The binder covered a patch of the ribosomal silencing factor RsfS made up of a β-sheet face, the loops around it and an adjoining helical stretch. It was a helical minibinder of 63 residues that met this surface mainly with its second helix. Every structure and outcome here comes from prediction, with no affinity measured.

Target sequence: MRKKDRSTSSLQYSKTGLVIDSIQDKKGEDIVVLNLEHIPDTASNQFIICQADSTTQVRAIANNIIDRLDDEMNEVPYSKEGLDRCEWVLVDYIDTVIHIFTKEKRNFYQLEDLWHDAVMEAIPNIN

Starting binder, the initial working design: MSELEKKKEKVDKKLDELIDKYEKIEDSEEARKKVITYMIFKMLLKRMDSIELAELLREIINQ

Here is the predicted structure of the unmutated complex.
């Protein structure tokens, strides 16, 4: 087991951090976190949006998120959408909704542009 | 299956039909936004109670 530095913040052990790490484990890219807490009438507090190169990779990312949140935080999704085609998969944890696109569909829909008032954080890709 | 679950399944199928319809329309920002809206509705549908579902039905039934 690798020793962790105590310089890590509580965010590294948070649900959001675990989702980001789970995406990166499967080489998901262009991760964006949208904070929606200040926007009235939204059903969730945040969106996490990423992309993959293939429908196979989209499925792998979705499954890894679900497995790790279950294993490490004892959370299961409330619902899932899009796993039949895996071009846009949505995993709903109520407070957090995860959107996993193929690159083509990410570029086509530009989902994050619908929330101009959201506080957006782009997570750097890893090599 | 409850009456609520049966209605949700019916609405879910209608939403799939609407997504298929608008996904085929090229070069339309309105169609693109409709697909996004209906996909979000599919997620929210699973969270809804009977009152919320009745409101959604009124919104989409004339589409």
């Amino acid at each position: 087991m690798r020793k962790k530095d105590r310089s890590t913040s509580s965010l590294q052990y948070s649900k959001t951090g675990l989702v980001i790490d789970s995406i990166q484990d499967k080489k998901g890219e262009d991760i964006v976190v949208l904070n929606l807490e200040h926007i009235p009438d939204t059903a969730s507090n945040q969106f996490i949006i990423c992309q993959a190169d293939s429908t196979t990779q989209v499925r792998a990312i979705a499954n890894n998120i679900i497995d790790r949140l279950d294993d490490e935080m004892n959370e299961v999704p409330y619902s899932k959408e899009g796993l039949d085609r895996c071009e846009w998969v949505l995993v709903d944890y109520i407070d957090t909704v995860i959107h996993i696109f193929t690159k083509e569909k990410r570029n086509f829909y530009q989902l994050e542009d619908l929330w101009h008032d959201a506080v957006m954080e782009a997570i750097p890709n890893i090599n | 299956m409850s009456e609520l679950e049966k209605k949700k399944e019916k609405v879910d199928k209608k939403l799939d039909e609407l997504i298929d319809k608008y996904e085929k329309i090229e070069d339309s920002e309105e169609a693109r936004k409709k697909v996004i809206t209906y996909m979000i509705f599919k997620m929210l549908l699973k969270r809804m109670d009977s009152i919320e579902l009745a409101e959604l039905l009124r919104e989409i039934i004339n589409q």

Swapping binder Arg32 to Tyr was predicted to be damaging. The arginine, on helix 2, had rested against target Phe108 and Tyr109 and hydrogen-bonded to the Tyr109 backbone. Tyrosine kept only the Phe108 contact, and the salt bridge from binder Glu23 to target Lys105 also disappeared. The swap was dropped.

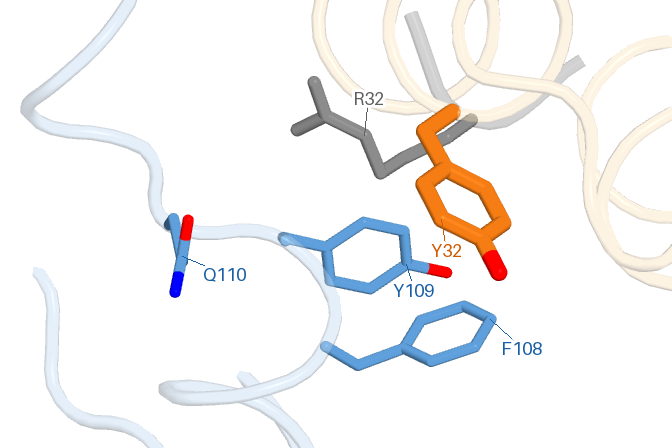
Arg32 to Tyr, with the old side chain gray, the new one orange, and target Phe108, Tyr109 and Gln110 blue. These views use one predicted model apiece and draw its polar contacts as dashes; some don't hold up in repeat predictions, and the text doesn't count them.

Ile40 to Phe, also on helix 2, scored above the working design and was carried forward. Isoleucine had only grazed target Leu90 and His99, whereas phenylalanine settled against target Phe47, His99, Leu111 and Trp115. The larger ring probably filled a mostly hydrophobic hollow between sheet and helix.

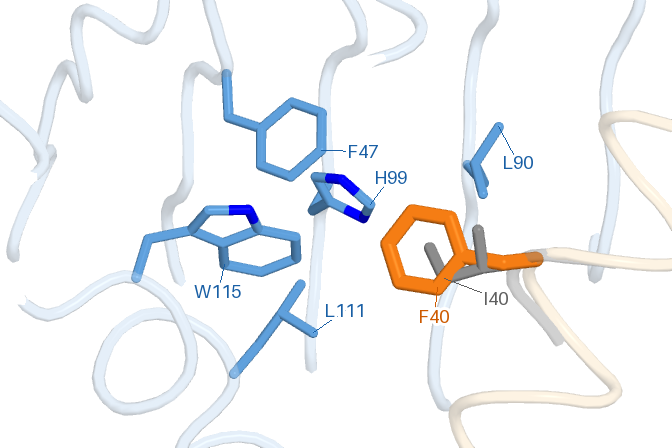
Ile40 to Phe among target Phe47, Leu90, His99, Leu111 and Trp115.

With Ile36 to Val and Met43 to Arg, the modelled interface deteriorated sharply. No reliable binding arrangement emerged, leaving only the old contacts as clues. Ile36 had lain against target Trp88, Tyr109, Leu111 and Leu114, and Met43 against target Leu90, Asp92 and Val97. Trimming one side chain or charging the other could have spoiled this largely nonpolar packing.

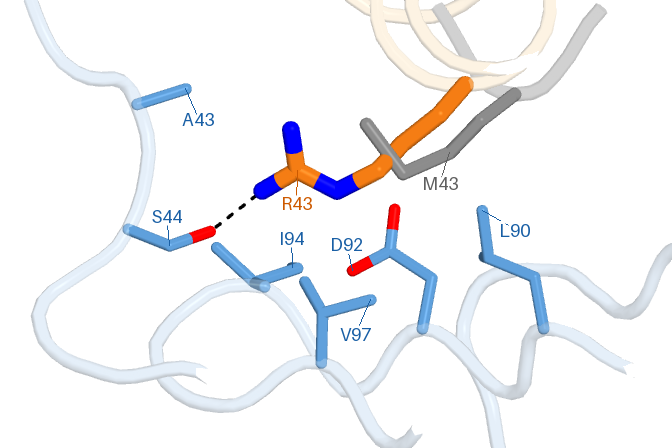
Met43 to Arg near target Leu90, Asp92 and Val97.

The calculation strongly disfavored Lys42 to Tyr with Arg47 to Leu, and could not place the binder with certainty. Lys42 had formed a salt bridge with target Glu81. Arg47 had formed another with target Asp92, along with hydrogen bonds to target Ser44 and the Ala43 backbone. Neither replacement offered these acids a positive partner.

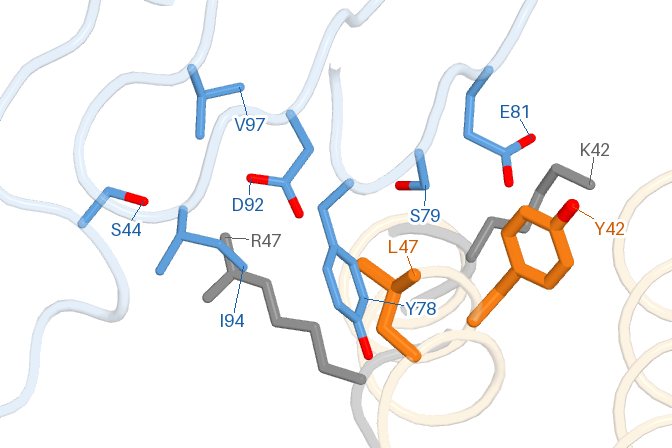
Arg47 to Leu and Lys42 to Tyr, overlaid on the earlier pose, with target Ser44, Glu81 and Asp92.

Glu23 to Asp with Phe40 to Ala scored far below the working design and gave no dependable pose. From helix 1, Glu23 had reached target Lys105 and Tyr109, which the shorter aspartate might not manage. Alanine meanwhile removed the ring from the hollow, so either swap could have contributed.

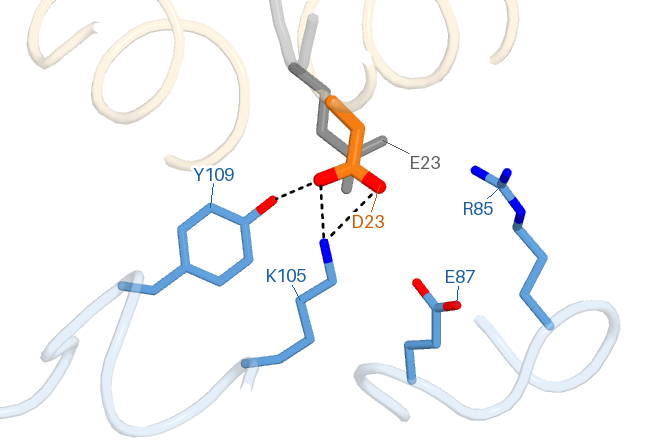
Glu23 to Asp with target Arg85, Glu87, Lys105 and Tyr109.

Pairing Phe40 to Tyr with Lys42 to Gln was predicted to be very harmful, and the binder's position became uncertain. A hydroxyl may have fitted poorly among target Phe47, His99, Leu111 and Trp115, while neutral glutamine could not keep the salt bridge to target Glu81. The two effects could not be separated.

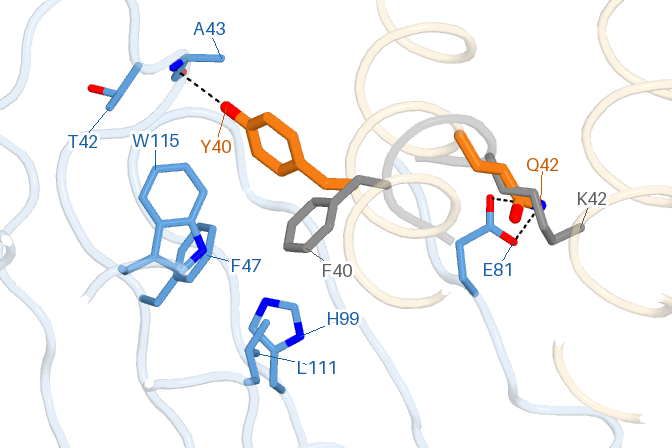
Phe40 to Tyr and Lys42 to Gln with target Phe47, Glu81, His99 and Trp115.

Lys33 to Leu with Arg58 to Phe was favored by the calculation, and both joined Phe40 in the working design. Lys33 had leaned on target Leu114, which leucine only brushed in this model. Position 58, on helix 3, had no lasting target contact before or after. The contacts did not explain the gain.

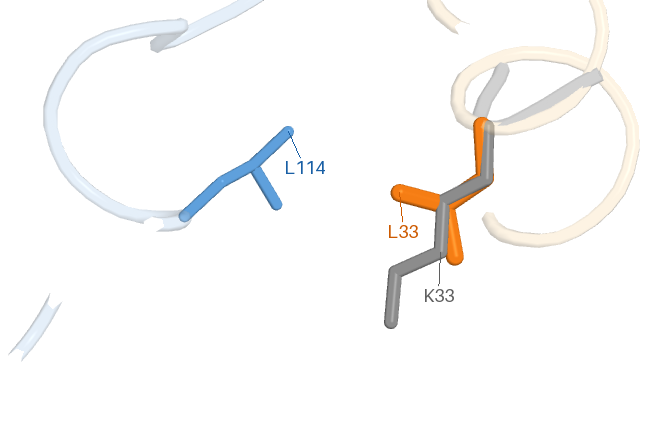
Lys33 to Leu beside target Leu114.

Leu33 to Ala with Arg47 to Pro was predicted to be severely damaging. Alanine lost the light touch on target Leu114. Proline kept contact with target Tyr78 but gave up arginine's links to target Ala43, Ser44, Asp92 and Ile94, and neighboring contacts rearranged. Lacking a backbone NH, proline may also have disturbed helix 2.

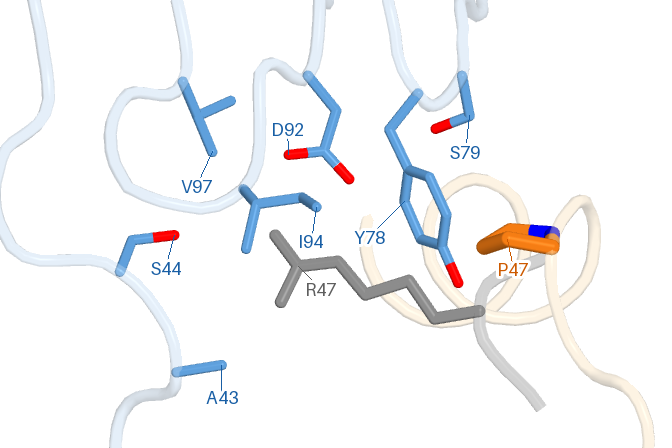
Arg47 to Pro with target Ala43, Ser44, Tyr78, Asp92 and Ile94.

A design carrying Arg32 to Val and Lys46 to Tyr scored far below the working design, with no trustworthy placement. Lys46 had touched target Ser79, hydrogen-bonded to the target Lys80 backbone and paired with target Glu81. Tyrosine lacked its charge, and valine's side chain could not reproduce arginine's hydrogen bond to target Tyr109.

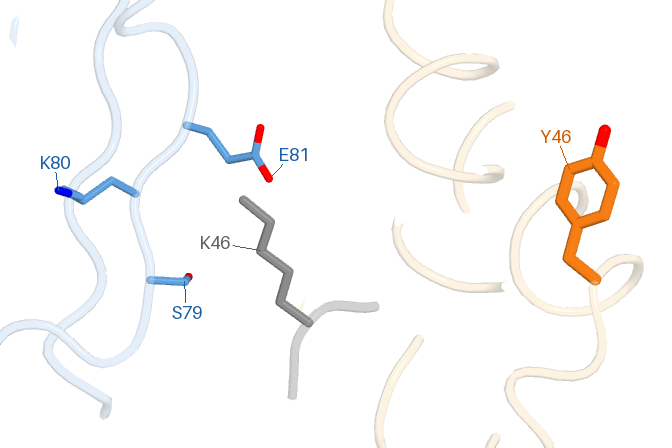
Lys46 to Tyr, overlaid on the earlier pose, with target Ser79, Lys80 and Glu81.

Phe40 to Ala on its own was strongly disfavored and left the pose unresolved. A methyl group presumably could not span the space among target Phe47, His99, Leu111 and Trp115. This suggested that losing the ring could have been enough to explain the earlier result with Asp23.

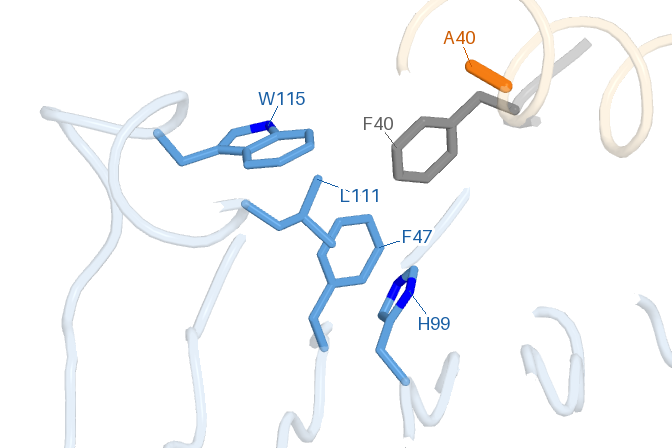
Phe40 to Ala with target Phe47, His99, Leu111 and Trp115.

After Asp20 to Leu and Glu23 to Lys, both on helix 1, the modelled interface deteriorated greatly and no convincing complex remained. Asp20 had only skimmed target Arg85, but Glu23 had formed salt bridges with target Arg85 and Lys105 and a hydrogen bond to target Tyr109. Reversing its charge plausibly turned attraction into repulsion, although that swap was not tested alone.

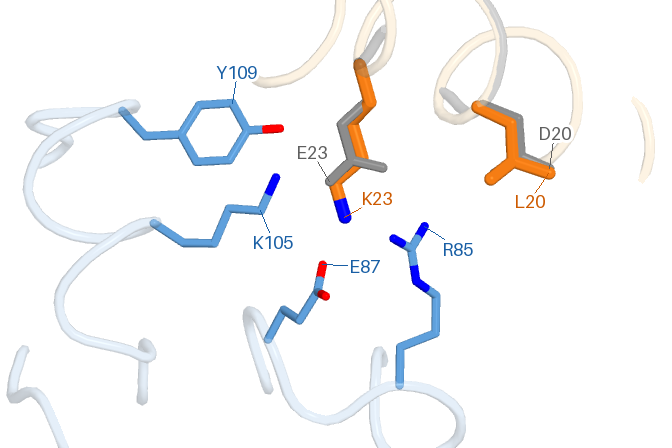
Glu23 to Lys and Asp20 to Leu, overlaid on the earlier pose, with target Arg85, Glu87, Lys105 and Tyr109.

Lys42 to Asn with Leu44 to Tyr was predicted to be highly damaging, again without a reliable pose. Asparagine removed the charge that had paired with target Glu81. Leu44 had made only glancing contact with target Ala43, and a bulkier tyrosine may have crowded that loop.

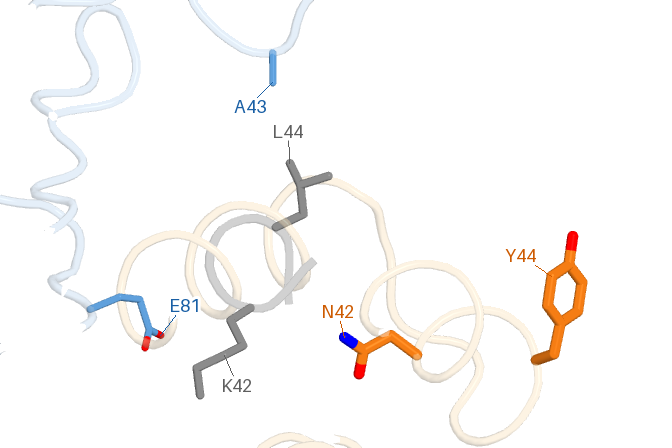
Lys42 to Asn and Leu44 to Tyr with target Ala43 and Glu81.

Phe40 to His scored below the working design. Histidine made only faint contact with target Phe47, His99 and Leu111 and lost target Trp115. Its smaller, more polar ring apparently filled the hollow less well, so phenylalanine stayed.

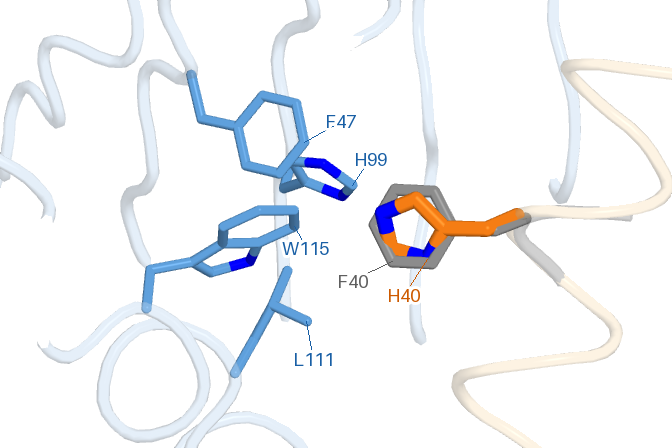
Phe40 to His with target Phe47, His99, Leu111 and Trp115.

The calculation heavily disfavored Arg32 to His with Ile36 to Ala. Histidine retained only target Phe108, and alanine only target Trp88. Both positions thus let go of target Tyr109, and position 36 also lost target Leu114, suggesting that the shorter side chains covered too little of the target's helical stretch.

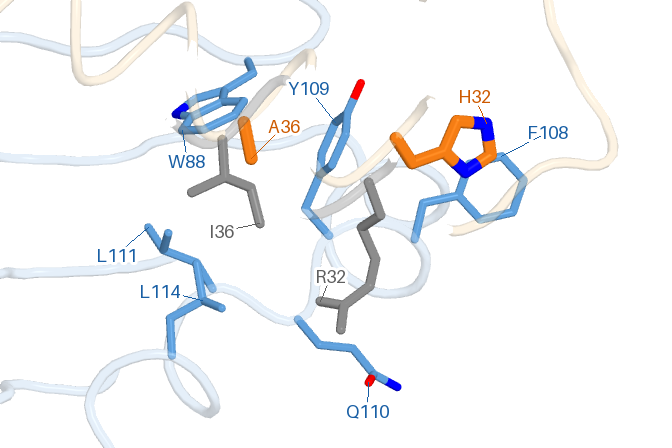
Ile36 to Ala and Arg32 to His with target Trp88, Phe108, Tyr109 and Leu114.

Asp20 to Glu with Leu53 to Glu was predicted to be advantageous, and both entered the working design. Position 20 lost its marginal contact with target Arg85, and position 53, on helix 3, made no consistent target contact with either side chain. The contacts offered no explanation, and neither swap could be credited alone.

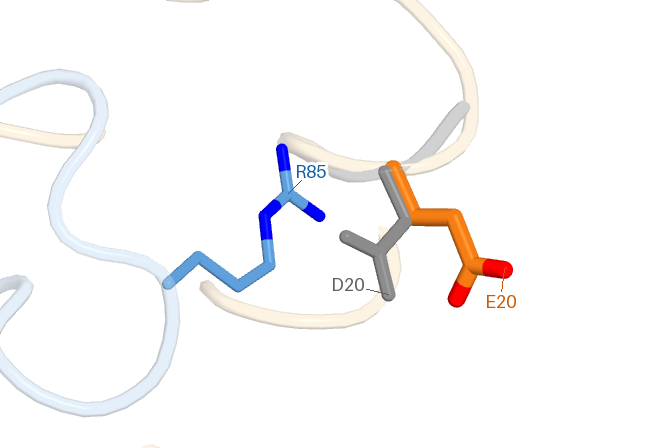
Asp20 to Glu near target Arg85.

With Phe40 to Ile, a return to the starting residue, the modelled interface deteriorated. Isoleucine scarcely reached target Phe47 and His99, and the binder shifted. Binder Met39 lost its packing against target Leu90, as did binder Lys46 against target Glu81. The phenyl ring therefore seemed to help seat the surrounding helix, and it was kept.

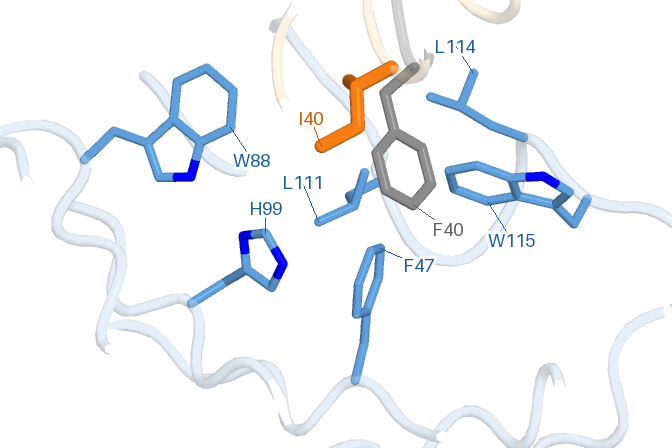
Phe40 to Ile, with the old binder overlaid on the new pose, among target Phe47, His99, Leu111 and Trp115.

Ser28 to Glu with Met39 to Arg scored far below the working design, and the binder found no well-defined position. Ser28 lay in a loop without persistent target contact, while Met39 had nestled against target Glu81, Trp88 and Leu90. Partly burying a charge there seemed the likelier cause, despite the nearby acid, but the pair left this unproven.

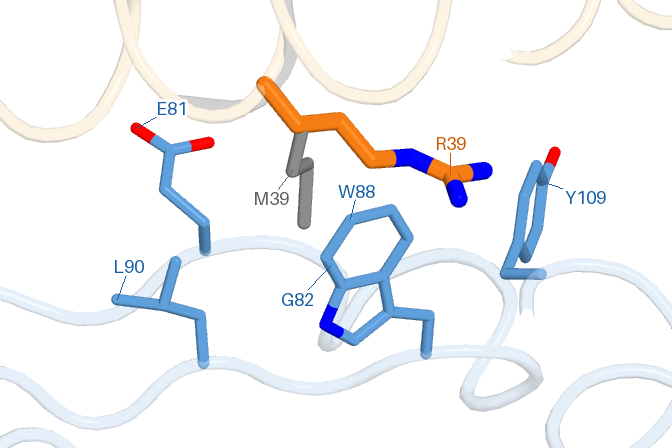
Met39 to Arg, overlaid on the earlier pose, with target Glu81, Trp88 and Leu90.

The best design of the series combined Asp20 to Glu, Lys33 to Leu, Ile40 to Phe, Leu53 to Glu and Arg58 to Phe. It scored far above the start, and its interface was predicted with confidence.

Final binder: MSELEKKKEKVDKKLDELIEKYEKIEDSEEARLKVITYMFFKMLLKRMDSIEEAELLFEIINQ

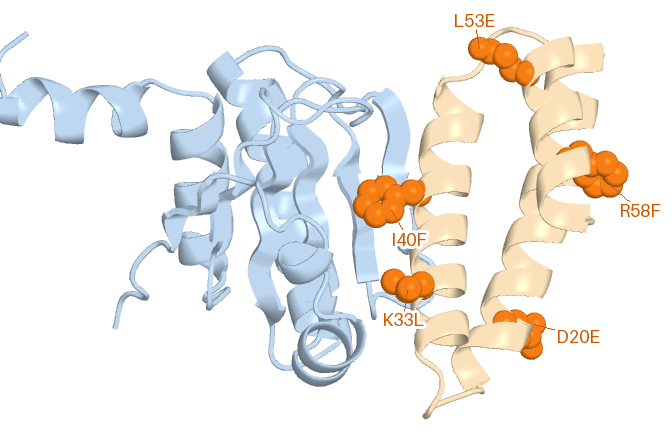
The final complex, with the target pale blue, the binder pale orange and the side chains that differ from the start as orange spheres.

Against RsfS, the predictions favored a helix with a well-filled hydrophobic face. The clearest preference was for phenylalanine at binder position 40, facing target Phe47, His99, Leu111 and Trp115. Isoleucine and histidine scored lower there, and alanine far lower. Binder Ile36, Met39 and Met43 extended this face across target Trp88, Leu90, Val97 and Tyr109, although their support came only from paired swaps.

Around that core, the predictions favored long, charged side chains. Binder Arg32, which reached the target Tyr109 backbone, was preferred to tyrosine in a single swap. Paired swaps suggested keeping binder Lys42 and Lys46 for target Glu81, binder Arg47 for target Asp92 and the nearby loops, and binder Glu23 near target Arg85 and Lys105. On the computed evidence, the changes to avoid were shrinking or charging the hydrophobic face, removing or reversing the charges in those salt bridges, and putting proline in the binding helix.